# Recognizing a loop-lined site on a mite cytidine deaminase

A surface built largely of loops poses a mixed chemical problem. Nonpolar side chains ask to be covered, but the backbone and charged groups between them need polar partners or continued access to water. A 90-residue minibinder faced such a site on cytidine deaminase from Gamasina. All structures and all shifts in binding came from computation, and none was checked by experiment.

Target sequence: MATENELELLLKAAHEAKENSYSPYSKVKVGAAVLTQCGKILSGANVECASYGLGVCAERGLLTHAASRGFRSFKTIVVVSNLPEITPCGACRQFIVEFGTDIEVYTDCPVDGRGKPRKFGILELLPGAFTPRSLGTSGS

Starting binder sequence: GLERIFREQYREFRRLVREVARSLGVSEREARRLKERAFRRYRRRMRREYRELRRRGPSKKEIKKFLEKVEAYYLYALVLVFRRLGFDVV

Backbone model:
Amino acid sequence: MATENELELLLKAAHEAKENSYSPYSKVKVGAAVLTQCGKILSGANVECASYGLGVCAERGLLTHAASRGFRSFKTIVVVSNLPEITPCGACRQFIVEFGTDIEVYTDCPVDGRGKPRKFGILELLPGAFTPRSLGTSGS
Amino acid sequence: GLERIFREQYREFRRLVREVARSLGVSEREARRLKERAFRRYRRRMRREYRELRRRGPSKKEIKKFLEKVEAYYLYALVLVFRRLGFDVV
């Protein structure tokens, strides 16, 4: 689980990444940051495409990048935006759970939300998730 | 004022929803229905909150903060429709 200091660093990284969002079509800026089990922080932002179905959410882009660099185990992902409320979309929830059922998810939305980031477990966001373990249970 | 902002937003909202729907193969009728419902809910909420703000005799800073909220909730309405069309931005 992330410490309070690690969460502060994650939030900072995610908010900095949000400012690099490529979102000319929706103008929705999303940043994400992930804490690996070994303590490294990686971050990313959403990238839209003129062919709208090809756009990549901050979470998926970030995890794709992290996995392509060899990271496989994550403690915590933080997602931030210029929206009043967010939670990851279904595709991103599924992508996060691929890497672990105990991953913490935090969201931070400064508009109207003056309090602290909201915390979720990934299984709370995707109850009954299909996971790598599910592939070992064929026939049940 | 606020009503002019809503008219300008709606023109953009309609255009963007139509473009995304066409790109993703969602029918114009379905996209129009989603658009109308989402924008009306957003607008009704902001109108109500604006009336309440005005009753308090708001400062210049309070009005500026409210207009930032209006923009944020407009984008939120757009995201909710986009998700239904298959365009995930968050």
């Amino acid at each position: 689980m992330a410490t309070e200091n690690e969460l502060e660093l994650l939030l900072k990284a995610a908010h900095e990444a949000k400012e690099n969002s490529y979102s000319p079509y929706s103008k929705v800026k999303v940043g994400a940051a992930v804490l690996t089990q070994c303590g490294k922080i990686l971050s990313g932002a959403n990238v839209e495409c003129a062919s709208y179905g090809l756009g990549v959410c901050a979470e998926r882009g970030l995890l794709t990048h992290a996995a392509s660099r060899g990271f496989r185990s994550f403690k915590t992902i933080v997602v931030v935006s210029n929206l009043p409320e967010i939670t990851p979309c279904g595709a991103c929830r599924q992508f996060i759970v691929e890497f672990g059922t105990d991953i913490e998810v935090y969201t931070d939305c400064p508009v109207d939300g003056r309090g602290k980031p909201r915390k979720f477990g990934i299984l709370e966001l995707l109850p009954g998730a299909f996971t790598p373990r599910s592939l070992g249970t064929s026939g049940s | 004022g606020l009503e002019r902002i809503f008219r300008e937003q709606y023109r953009e909202f309609r255009r963007l929803v139509r473009e995304v729907a066409r790109s993703l193969g969602v029918s114009e009728r379905e996209a129009r229905r989603l658009k109308e419902r989402a924008f009306r809910r957003y607008r009704r909420r902001m109108r109500r909150e604006y009336r309440e703000l005005r009753r308090r005799g708001p400062s210049k800073k309070e009005i500026k903060k409210f207009l930032e909220k209006v923009e944020a909730y407009y984008l939120y309405a757009l995201v909710l429709v986009f998700r239904r069309l298959g365009f995930d931005v968050v």

In the starting model, the binder's first helix lay against target Y52, its third helix ran past target V28, P84 and D112, and its C-terminal tail reached target V30, I86 and C89. Each mutant was made from the current lead, the best design up to that point, and compared with it.

## Beside the target's 25–28 loop

L75I made predicted binding weaker. In the binder's third helix, L75 had only grazed target S26, K27, V28, N82 and L83, and the mutant could not be placed with confidence. Isoleucine branches next to the backbone and may have suited the helix less well, but such faint contacts did not establish a cause.

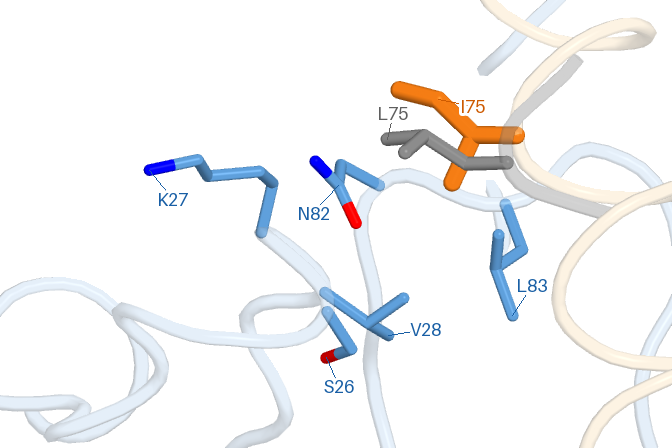
L75I is shown near target S26, K27, V28, N82 and L83, with the old side chain gray, the new one orange and the target's residues blue. Dashes in these pictures mark polar contacts in a single prediction; the description keeps to bonds found in a majority of the models.

The E12K, L16D, K65A mutant's engagement with the target likely faded, and its pose was uncertain. Binder E12 and K65 had made no lasting contact, while L16, in the first helix, had brushed target Y25. A carboxylate is a poor substitute for leucine beside an aromatic ring, although the three substitutions could not be judged separately.

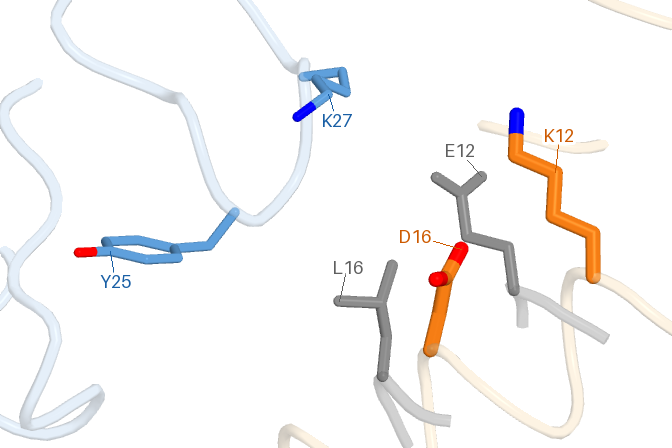
L16D and E12K are shown with target Y25 and K27.

## Around target Y52 and away from the interface

Engineered into the current lead, F87W tightened predicted binding. In the binder's tail, F87 had rested on target E48 and Y52. Tryptophan kept that packing, reached target S26 and hydrogen-bonded to the backbone of Y52. The broader ring and its NH donor plausibly suited this partly polar patch, and the mutant became the lead.

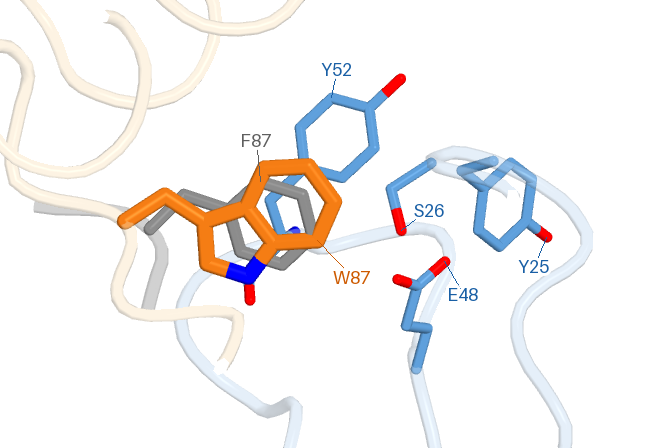
F87W is shown with target Y25, S26, E48 and Y52.

K35R made essentially no difference to predicted binding. Neither lysine nor arginine at this position in the binder's second helix held a contact with the target, and the positive charge was conserved. The lead kept K35.

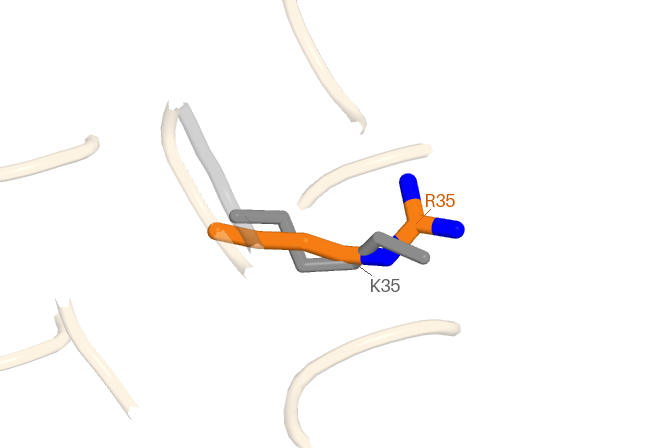
K35R is shown with no target residue near enough to be drawn.

## Along the third helix

The A72I mutant's engagement with the target likely diminished. Binder A72 had set its methyl group against target V111, and isoleucine touched both V111 and target P84. The added contact brought no benefit, which suggested that the helix already sat too close to welcome more bulk.

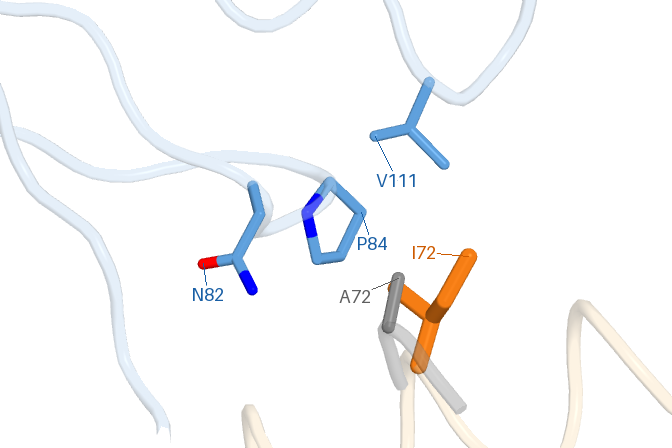
A72I is shown with target N82, P84 and V111.

Introduced into the same lead, A72F greatly loosened predicted binding. Where alanine had fitted against target V111, the phenyl ring left no reliable pose. With the isoleucine result, this pointed to a narrow space in which the penalty grew with size. Alanine stayed.

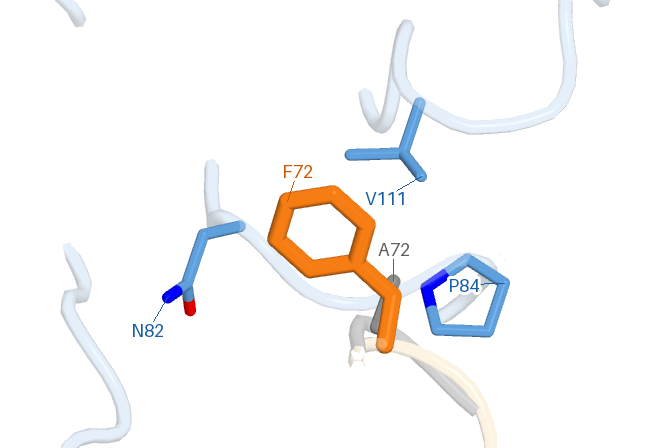
A72F is shown with target N82, P84 and V111.

L75N made modelled binding weaker. In this lead, binder L75 had leaned on target K27, whereas asparagine merely skimmed target L83. Elsewhere, binder R45 gained a salt bridge to target E85, and binder E19 lost its hydrogen bond to target Y52. Since isoleucine had also fared worse, the position seemed to favor leucine's shape as well as its nonpolar character.

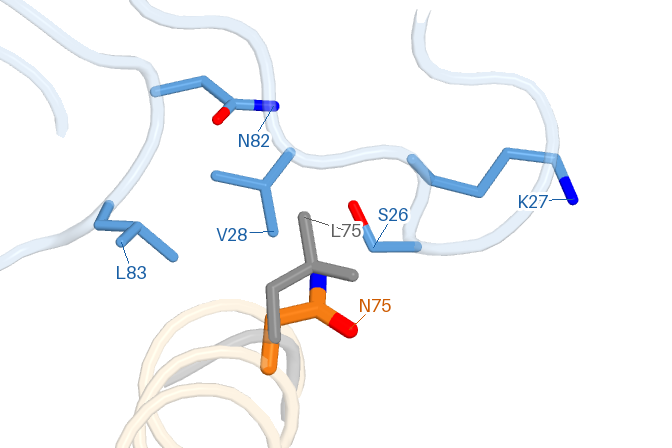
L75N is shown with target S26, K27, V28, N82 and L83.

## The target's 50–53 segment and the binder's tail

The S23Q mutant's engagement with the target likely intensified. In the binder's first helix, S23 had simply rested against target Y52. Glutamine kept this contact and hydrogen-bonded to the backbone of target A50 and Y52, while binder E19 exchanged its hydrogen bond to Y52 for packing. The longer side chain apparently delivered an amide to backbone groups beyond serine's reach. Q23 was carried forward.

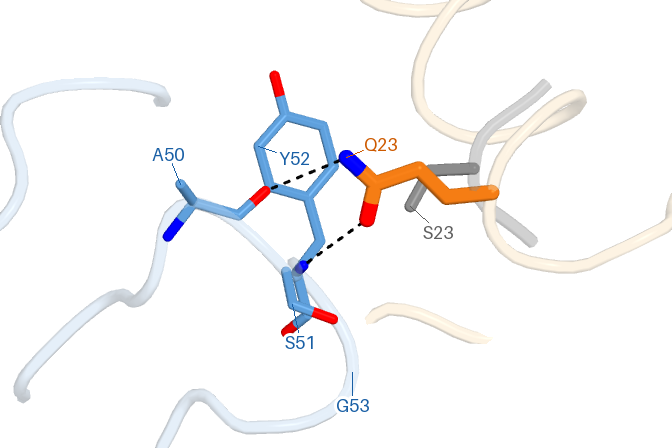
S23Q is shown with target A50, S51, Y52 and G53.

Built together into the current lead, Q23W, R83L and V89F sharply loosened predicted binding, leaving no trustworthy pose. Binder Q23 had bonded to the target backbone, binder R83 had bonded to the backbone of target T87 while lying on target C89, and binder V89 had covered target V28. Replacing polar anchors and adding bulky rings could each have hurt, and their shares were unknown.

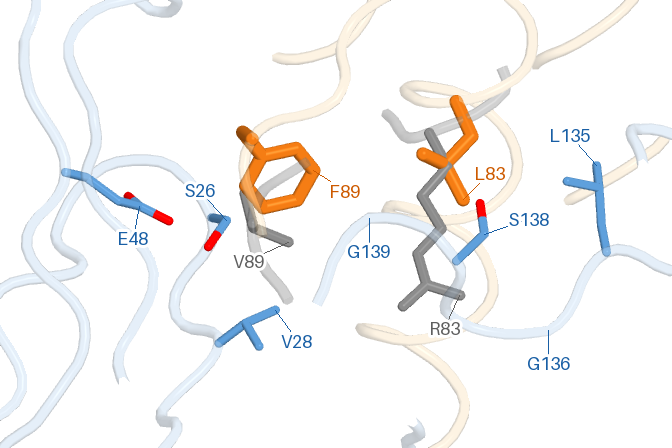
V89F and R83L are shown with target residues including S26, V28 and E48.

Q23L, K65L and V90A together made predicted binding much weaker. Binder L23 still lay on target Y52 but could not reproduce glutamine's hydrogen bonds, and position 65 lost only a faint contact with target D112. The terminal V90 had nestled against target V30 and I86, with a backbone-to-backbone hydrogen bond to target C89. Alanine lost that bond and only brushed its surroundings. The losses at 23 and 90 were both plausible causes.

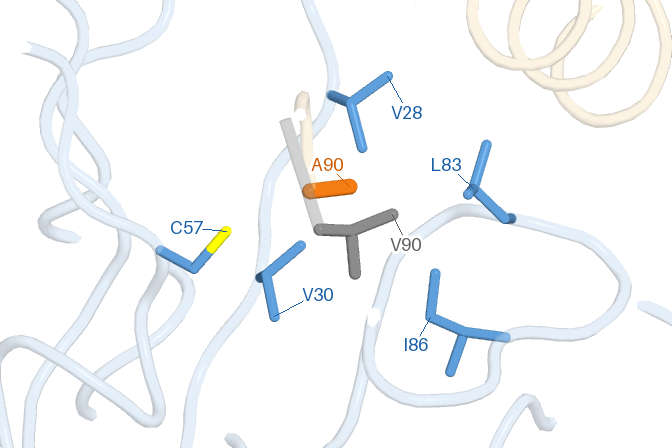
V90A is shown with target V28, V30, C57, L83 and I86.

## Near target S26 and Y52

The F82M mutant's engagement with the target likely grew stronger. In the binder's third helix, F82 had by then only grazed target S26, and methionine made no persistent contact, so the position's own contacts did not explain the gain. Binder L16, however, now packed against target Y52, and binder L75 against target V28. A flexible side chain may have let these neighbors settle. This mutant became the lead.

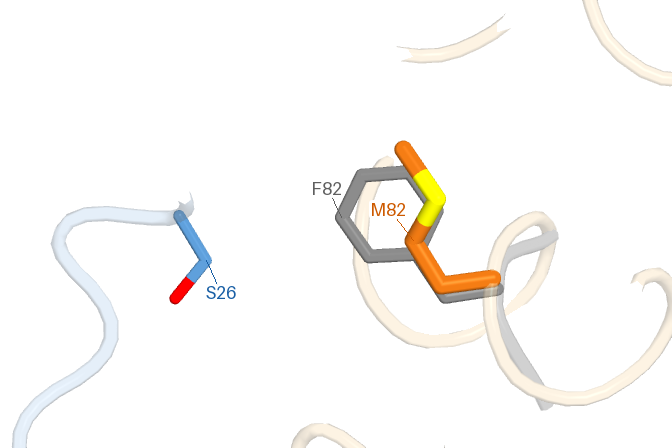
F82M is shown with target S26.

Engineered into the current lead, L24F, R56K and W87L together tightened predicted binding. In the first helix, L24 had scarcely reached target G53, whereas phenylalanine covered both G53 and target Y52. A glycine leaves room for a ring to approach closely. Binder L87 kept only the packing on Y52, giving up tryptophan's hydrogen bond and its contacts with target S26 and E48. Position 56, in the second helix, stayed out of contact.

Elsewhere, binder Y73 gained a hydrogen bond to target D112, binder L78 met target S26, and binder D88 moved from target C89 to A91. Binder L16 and V89 lost their packing on target Y52 and V28, respectively. No substitution could be credited alone, and all three were carried forward.

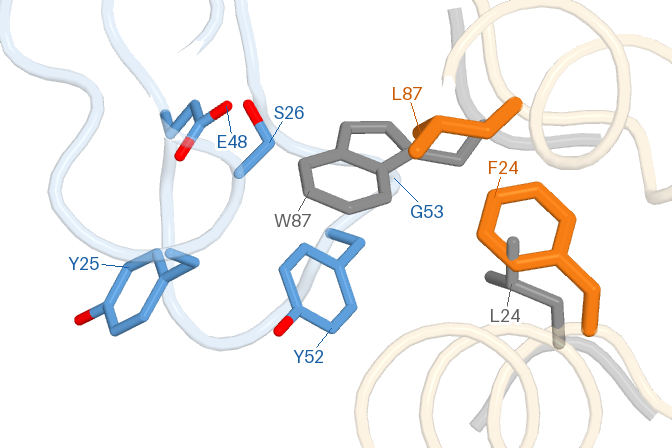
W87L and L24F are shown with target Y25, S26, E48, Y52 and G53.

Q23M made predicted binding far weaker. Methionine lay against target S51 and Y52 but lacked glutamine's hydrogen bonds to the backbone of target A50 and Y52. Binder E19 regained its bond to Y52, while binder L16, F24 and V79 lost packing on target Y25, G53 and L83, respectively. Because methionine has a similar reach, this single substitution implied that the amide was what made glutamine valuable.

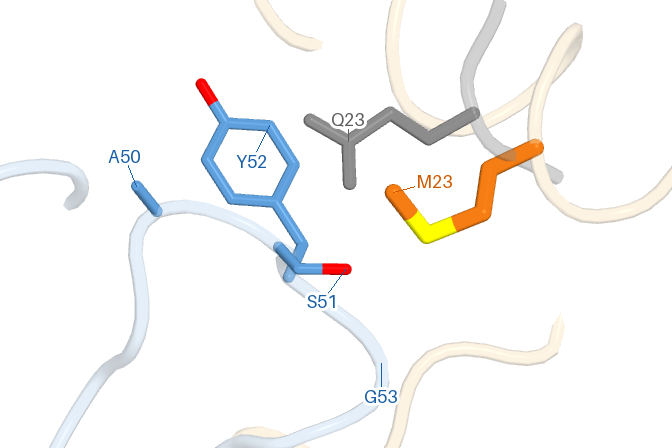
Q23M is shown with target A50, S51, Y52 and G53.

## Along the target's 83–91 stretch

The Y76F mutant's engagement with the target likely remained steady. Both rings, projecting from the binder's third helix, lay on target P84 and E85. The hydroxyl therefore seemed dispensable, in keeping with the way aromatic faces stack on proline. The lead retained Y76.

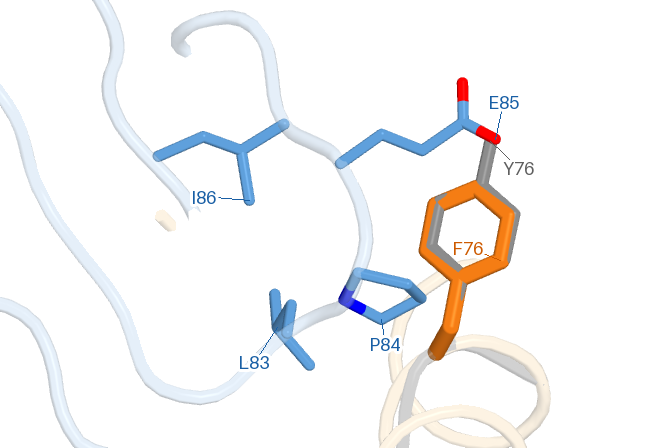
Y76F is shown with target L83, P84, E85 and I86.

Placed in the current lead, D88I greatly loosened predicted binding. Aspartate and isoleucine at this tail position both packed against target A91, so the contacts did not account for the loss. Aspartate's charge or its backbone preferences may have helped hold the tail in place.

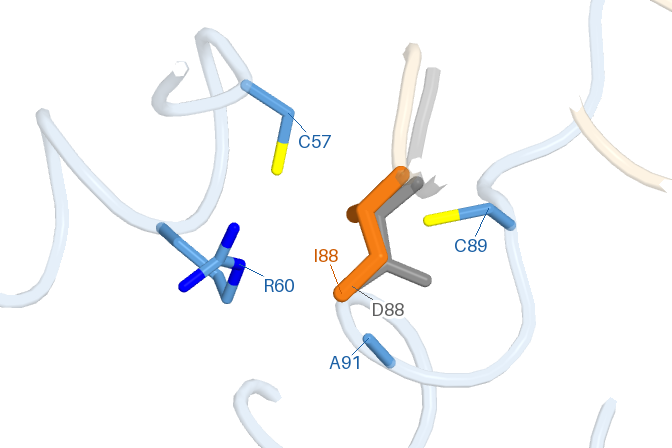
D88I is shown with target C57, R60, C89 and A91.

V90L made computed binding weaker. Valine had fitted against target V30 and I86, but leucine only skimmed target I86 and C89, and the backbone hydrogen bond to C89 disappeared. Alanine had lost the same bond in its triple mutant, suggesting that valine was the size needed to align the end of the binder.

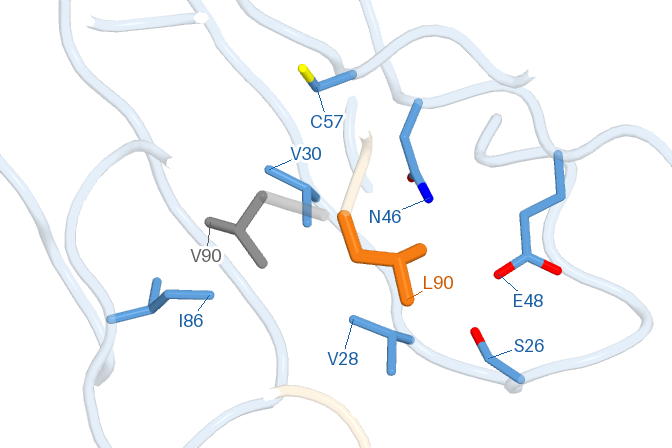
V90L is shown with target residues including V28, V30, C57 and I86.

The Q23R, L75R, Y76T mutant's engagement with the target likely fell steeply. Binder R23 lost glutamine's hydrogen bonds and barely met target A50, S51 and Y52. Binder R75 kept leucine's packing on target K27 and V28 and bonded to the backbone of target S26, but brought a positive charge close to K27. Binder T76 traded ring packing for a hydrogen bond to the backbone of target P84.

Binder R45 gained a salt bridge to target E85, while binder K69 and Y73 lost their salt bridge and hydrogen bond to target D112. The new polar contacts apparently did not offset the losses, though no substitution was isolated as the cause.

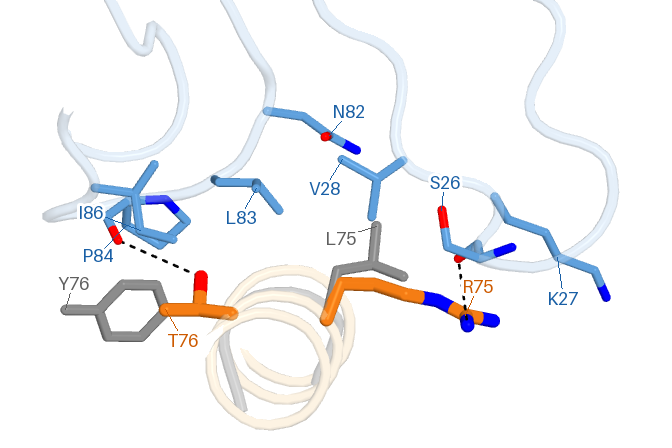
L75R and Y76T are shown with target residues including S26, K27, V28 and P84.

## What this target wants from a binder

The best design carried S23Q, L24F, R56K, F82M and F87L. It was predicted to bind far better than the starting design, with a confidently modelled interface.

Final binder sequence: GLERIFREQYREFRRLVREVARQFGVSEREARRLKERAFRRYRRRMRREYRELRRKGPSKKEIKKFLEKVEAYYLYALVLVMRRLGLDVV

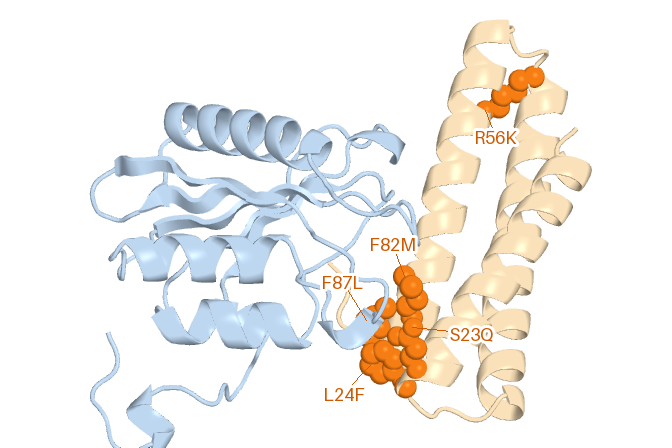
The final complex is shown with the target pale blue, the binder pale orange and the side chains that differ from the start as orange spheres.

The predictions favored surrounding target Y52 with binder E19, V20, F24 and L87, while the Q23 amide satisfied the adjacent backbone. Tryptophan at 87 had also helped, and F24 and L87 were supported only as part of a combination. Along the third helix, they favored a small residue at 72, leucine at 75, an aromatic ring at 76 and methionine over phenylalanine at 82. Binder K69 and Y73 paired with target D112, V79 covered target V28 and L83, and R83 bonded to the backbone of target T87, although none was tested alone. In the tail, the models preferred aspartate at 88 and valine at 90.

The predictions argued against losing the amide at 23, adding bulk at 72, placing isoleucine at 88 or resizing the terminal valine, and, less directly, against a positive charge beside target K27. Overall, they favored side chains that fitted the available space and kept the target's backbone hydrogen-bonded.